Engineer: A tryptophan sits on one loop of this site, on a HIT domain-containing protein from Hyphomicrobiales.

The target sequence is: MKTEGCAHCAGLNEDRLFEGPDLRVVLVHDTGFDGWCRVIWNDHVSELTDLDQSRRRAVLDAVIAVETALRAELDPWKINIASLGTGAPHLHFHIIPRFEDDPTFPDPVWLEPRRPSTRRLPDGFKERIRRQLAAALGADAA

The starting minibinder is: GELTPAELAQVLRFANRMGIGYEVPASPPSDEEYEDPGRDRLSSPAVKALRARMREAMREGRFVYVESFLSPEQREAFAEVVAYRQAEWRR

This is the structural model for those sequences.
Amino acid sequence: MKTEGCAHCAGLNEDRLFEGPDLRVVLVHDTGFDGWCRVIWNDHVSELTDLDQSRRRAVLDAVIAVETALRAELDPWKINIASLGTGAPHLHFHIIPRFEDDPTFPDPVWLEPRRPSTRRLPDGFKERIRRQLAAALGADAA
Amino acid sequence: GELTPAELAQVLRFANRMGIGYEVPASPPSDEEYEDPGRDRLSSPAVKALRARMREAMREGRFVYVESFLSPEQREAFAEVVAYRQAEWRR
């Protein structure tokens, strides 16, 4: 089911690291925080508990696979994981690498930046993440 | 205009962090003299004021788009920023 006006339903211009029948993983560019990923449920479902047990497991498996890959590639100080949705009530998880020099550390990424963003992703980052997610999650429809 | 390309890039980064929608131009950027605003600038009062207006609209439970807060001239400038950033990350 899709909802008009919902960017996650439209799914346009996404840099997809993984595509499955029920969910996808995207790399979000131009946030000030490099490596920011989202696990997005394909249909317009509001809450994690609106899914049956096997679908809930699939979402959380995807979140874990993304964290695992980001840690291997970037060695961040910490990974932040959040499912919010008060601005976009379409089920998705943020998986965000945090570094001591990032724009808001130690505060949440959504607060006012207090320092500039200076980090860049390594060459070949997207291709390596795609391979890791394909291995961890199976089919890669991208 | 009221917002510089660098300030519009900050608005774009805010929109991406918050999941606020915006139009993505179909055509690649055409302005060879466009200066990349970079990622190492802090928010100006104008940017902070605009983000506050967007946050208020979000608190009211509305789907919001960046362009609804911009003048026609600013929409055109914003579209150019979006086009350049899209081209950069697709490389």

How do they meet?

Analyst: That tryptophan, target W110, touches binder R17 and M18 in helix 1 and R55 in helix 2. Helices 1 and 3 both reach target D30. All structures and binding effects here are computed by a model, not measured. Each round mutates the reference, meaning the best binder design so far.

Engineer: What does R39Q do, in a binder loop?

Analyst: It scores level with the reference and is not kept. Arginine forms a salt bridge with target D34 and hydrogen bonds with the backbone of S117 and R119, while glutamine holds no lasting contact. Escaping the like charge of target R120 may offset those losses.

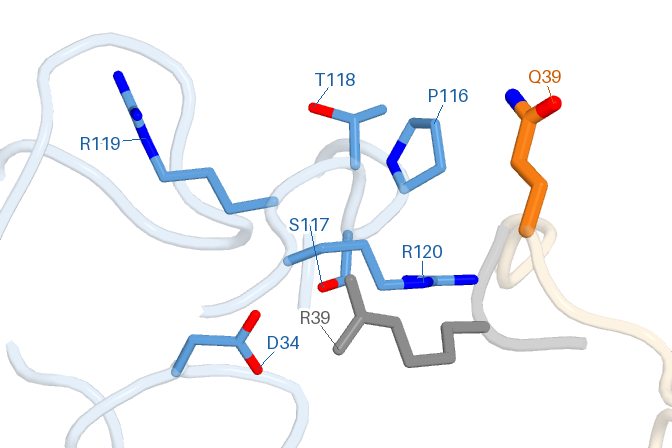
R39Q near target D34, S117, R119 and R120, with the old side chain gray, the new one orange and target residues blue. The close-ups each come from a single predicted structure, whose polar contacts are dashed; the discussion ignores those that don't recur across predictions.

Engineer: And R90N, in helix 3?

Analyst: It scores below the reference. The hydrogen bond to target N13 disappears, probably because asparagine is too short to reach.

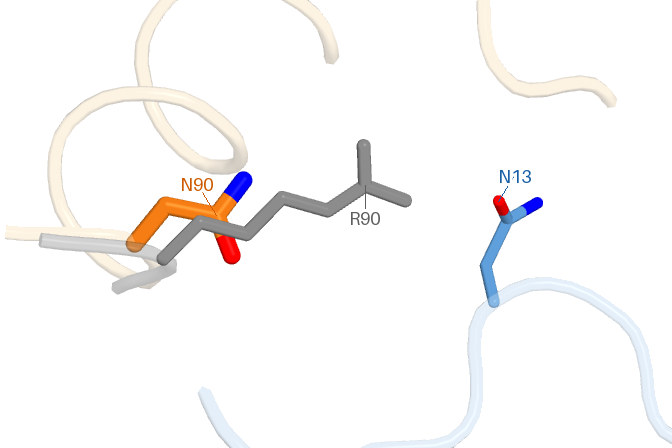
R90N beside target N13.

Engineer: What about two tyrosines, R17Y/R39Y?

Analyst: The calculation strongly disfavors the pair. Binder R17 normally lies against target T31, F33 and W36. The model cannot place the mutant reliably, so neither its contacts nor each mutation's share is clear.

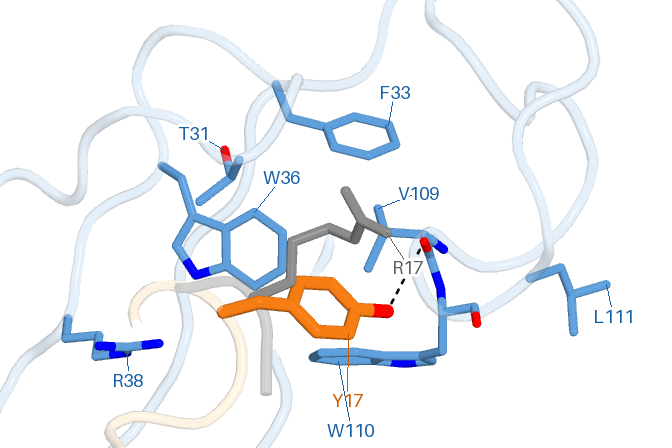
R17Y with target T31, F33, W36 and W110.

Engineer: How does the loop mutation Y65R fare?

Analyst: It is expected to make little difference, so the reference stands. Neither residue steadily touches the target, and binder R39 loses its bonds to target S117 and R119 at no evident cost.

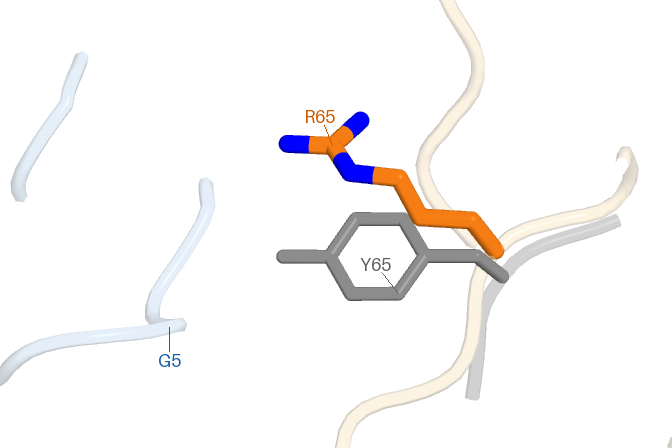
Y65R near target G5.

Engineer: Suppose a loop charge is reversed, with R41E.

Analyst: That is expected to help, and it becomes the reference. Arginine only grazes target P116, whereas glutamate rests against P103, P113 and P116. An acid may also suit this arginine-rich stretch of the target, though no salt bridge appears.

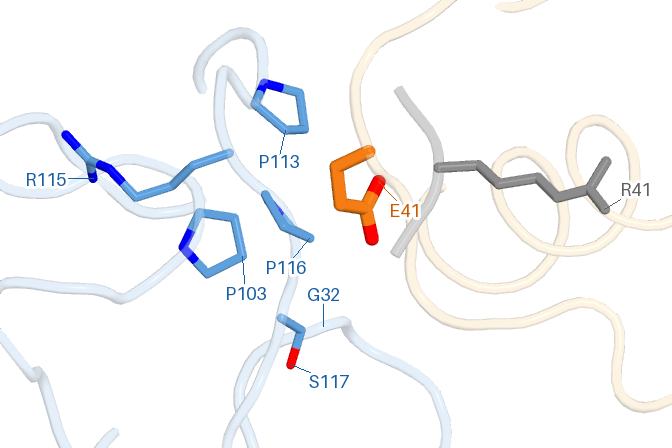
R41E with target P103, P113 and P116.

Engineer: What happens with R17N?

Analyst: The design is far less likely to bind, by the model. Asparagine keeps the hydrogen bond to the target's T31 backbone and still touches W36, but loses F33, while binder R39 lets go of target S117. Arginine's long, flat-tipped side chain probably covers the two aromatic rings better.

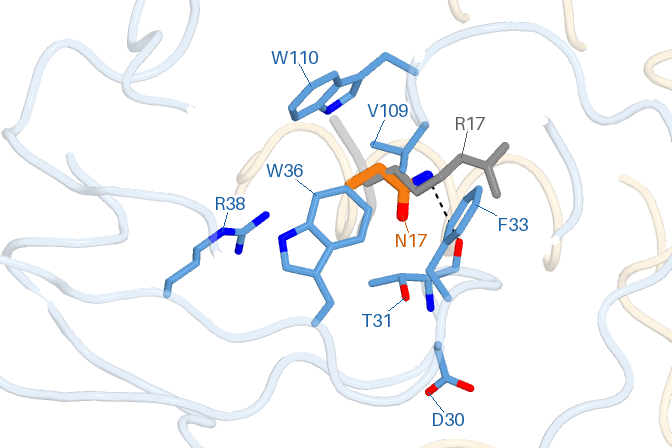
R17N among target T31, F33, W36 and R38.

Engineer: And G19D/R51K, in a loop and helix 2?

Analyst: The pair scores above the reference, and both carry forward. Glycine hardly reaches target R38, but aspartate forms a salt bridge with it, hydrogen bonds to H92 and touches A88. Lysine preserves the salt bridge to target E112. Binder S43 and Y65 also gain hydrogen bonds, to target E112 and G5. The aspartate looks the likelier cause, but neither mutation appears alone.

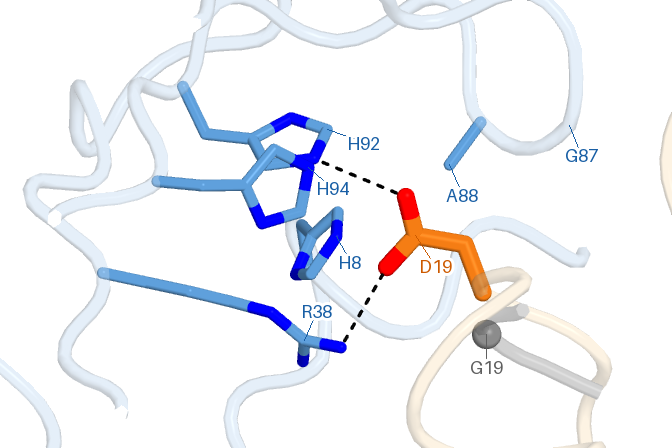
G19D with target R38, A88 and H92.

Engineer: What does R39L give?

Analyst: It is expected to be a stronger binder and takes over as the reference. Leucine gives up the salt bridge to target D34, lies against S117 and R119, and pairs backbones with S117. Binder R13 now reaches S117 too. Leucine may relieve repulsion from target R120 while supplying the packing that glutamine lacks.

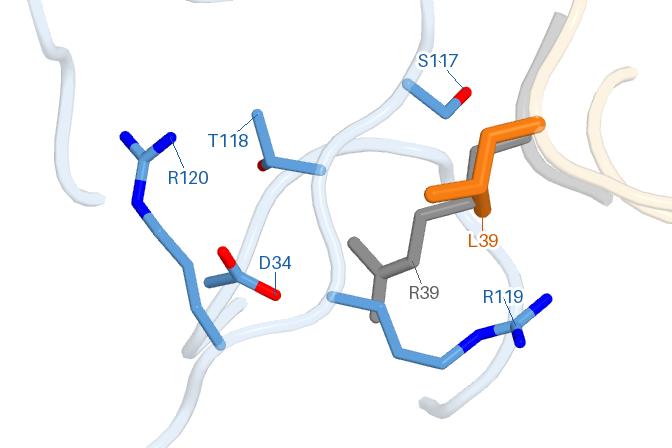
R39L beside target D34, S117, R119 and R120.

Engineer: How about L39Y/R85P?

Analyst: It scores far below the reference. Tyrosine loses leucine's hold on target S117 and R119. In helix 3, proline still touches target D30 but cannot replace arginine's salt bridge. This round alone cannot separate the two effects.

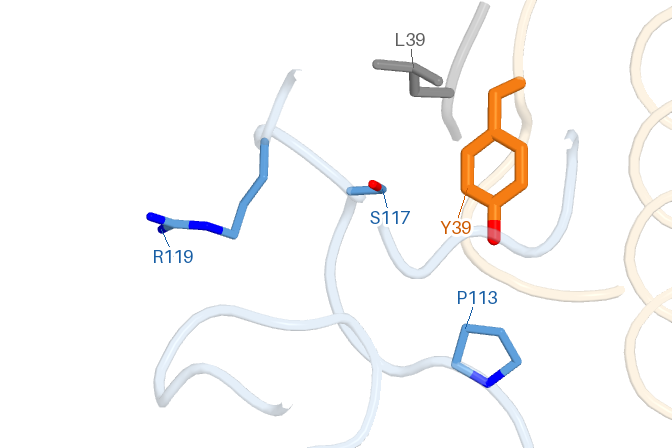
L39Y near target P113, S117 and R119.

Engineer: What if one loop aromatic replaces another, in F63H?

Analyst: That is expected to hurt badly. Phenylalanine lies on target T3, G5 and C6, and histidine trades T3 for P89. Binder L12 and R13 also lose contacts. A more polar ring may suit this patch poorly, though the local shift hardly explains so large a drop.

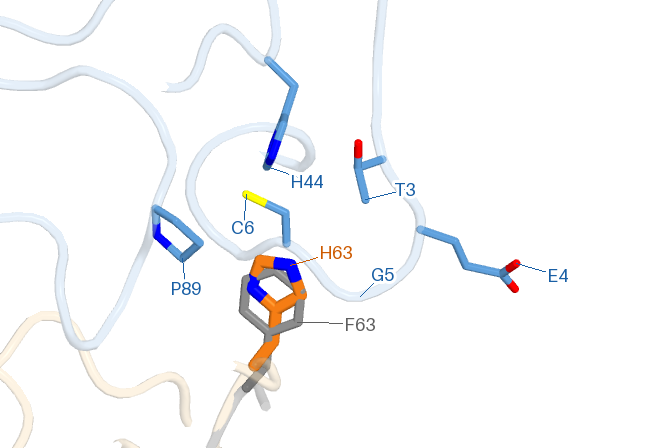
F63H with target T3, G5, C6 and P89.

Engineer: And R85P by itself?

Analyst: It is heavily disfavored by the calculation, even without L39Y. The salt bridge and packing with target D30 both vanish. Proline lacks a backbone amide hydrogen, so it may also distort helix 3.

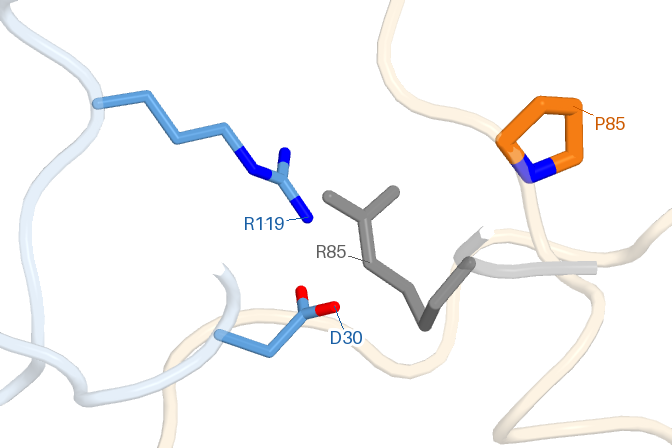
R85P near target D30 and R119.

Engineer: Where does L39E/E41F land?

Analyst: It scores below the reference. Glutamate at 39 loses target S117 and R119 and only brushes P116. Phenylalanine spreads along target P113 through P116 but cannot make E41's hydrogen bond to S117. Either loss could be responsible.

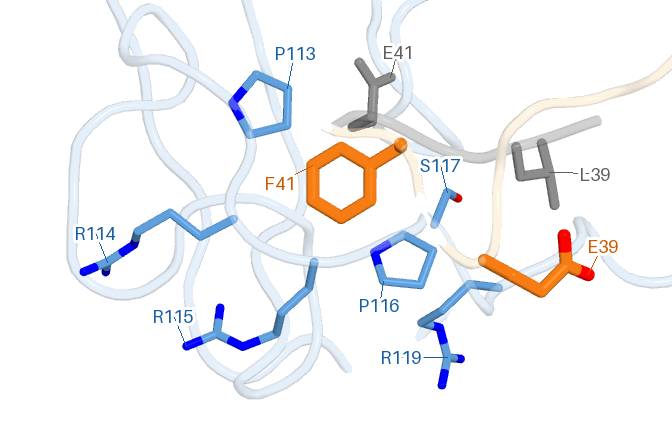
L39E/E41F along target P113, P116, S117 and R119.

Engineer: What about D36R/E41N, in that same binder loop?

Analyst: The expectation is a weaker binder. Aspartate's salt bridge with target R119 gives way to an arginine near target R120, which probably repels it. Asparagine keeps target P113 and bonds to the R115 backbone, but loses P116 and S117. Their separate costs are unknown.

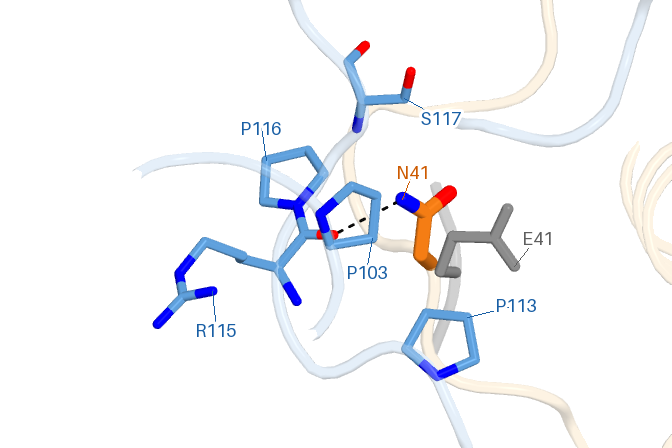
E41N with target P113, R115, P116 and S117.

Engineer: How does R17P compare?

Analyst: It scores far below the reference. Proline touches target T31 and W36 but loses F33 and the hydrogen bonds to T31 and W110. It may strain helix 1 as well, although the loss of F33 echoes R17N.

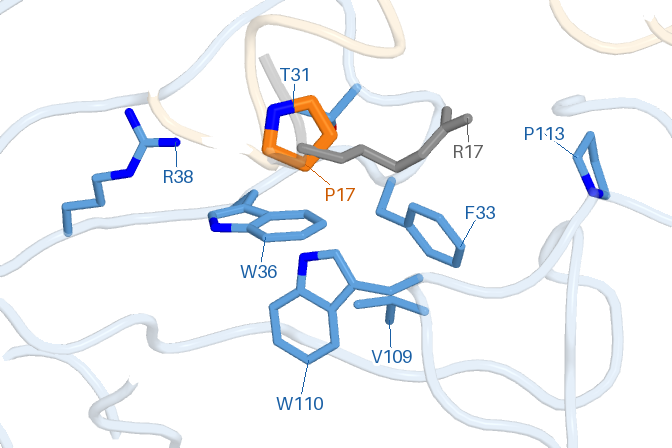
R17P among target T31, F33, W36 and W110.

Engineer: And Q86I, in helix 3?

Analyst: By the model, it is less likely to bind. Isoleucine settles against target N13, which glutamine only skims, so the local contacts do not explain the result. Farther off, binder R13 loses target S117.

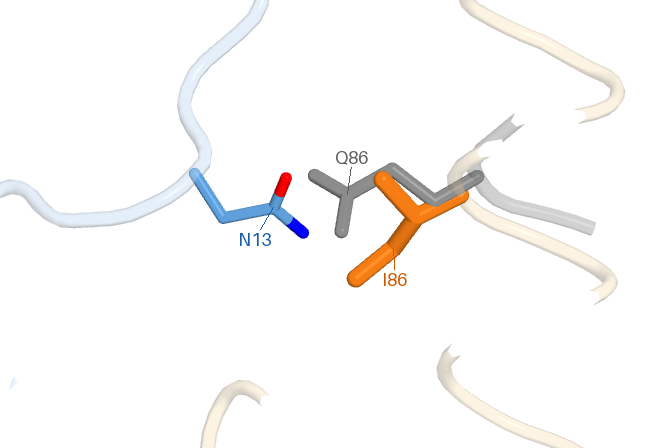
Q86I beside target N13.

Engineer: What does R13A do in helix 1?

Analyst: It is expected to hurt. Arginine spans target D30, T31 and S117, while alanine reaches only T31. Binder D36 also loses its salt bridge to target R119, and L39 loses S117, suggesting that R13 helps hold that target loop against the binder.

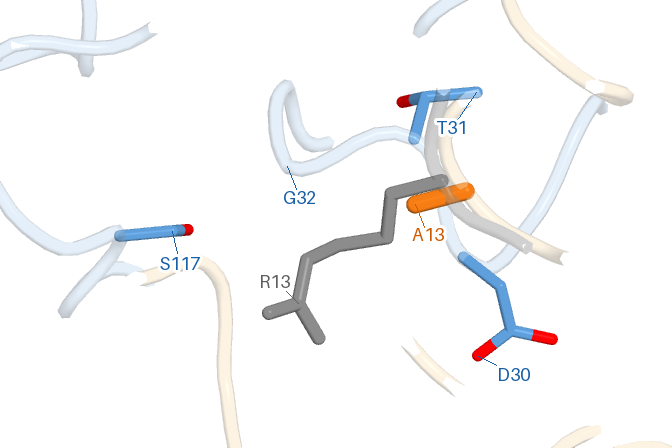
R13A with target D30, T31 and S117.

Engineer: Which design comes out best overall?

Analyst: The one carrying G19D/R39L/R41E/R51K, which scores far above the start and has a confidently predicted interface.

Its sequence is: GELTPAELAQVLRFANRMDIGYEVPASPPSDEEYEDPGLDELSSPAVKALKARMREAMREGRFVYVESFLSPEQREAFAEVVAYRQAEWRR

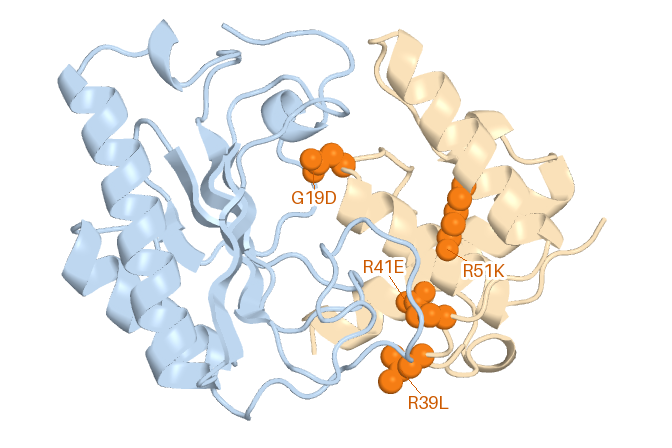
The whole final complex, with the target pale blue, the binder pale orange and side chains that differ from the start as orange spheres.

Engineer: So what does this target want from a binder?

Analyst: The predictions favor long arginines in helix 1, with R17 over target T31, F33 and W36, and R13 linking two target loops. In helix 3, they favor R85 opposite target D30 and R90 reaching target N13. Phenylalanine at binder 63 suits the target's N-terminal patch. An aspartate at 19 facing target R38 and a lysine at 51 facing target E112 are supported as a pair.

Along the target's proline- and arginine-rich loop, the model prefers leucine at binder 39 and glutamate at 41 to the original arginines, with binder D36 retained opposite target R119. It argues against shortening the arginines at 13, 17 or 90, placing proline at helical positions 17 or 85, and using histidine at 63 or isoleucine at 86.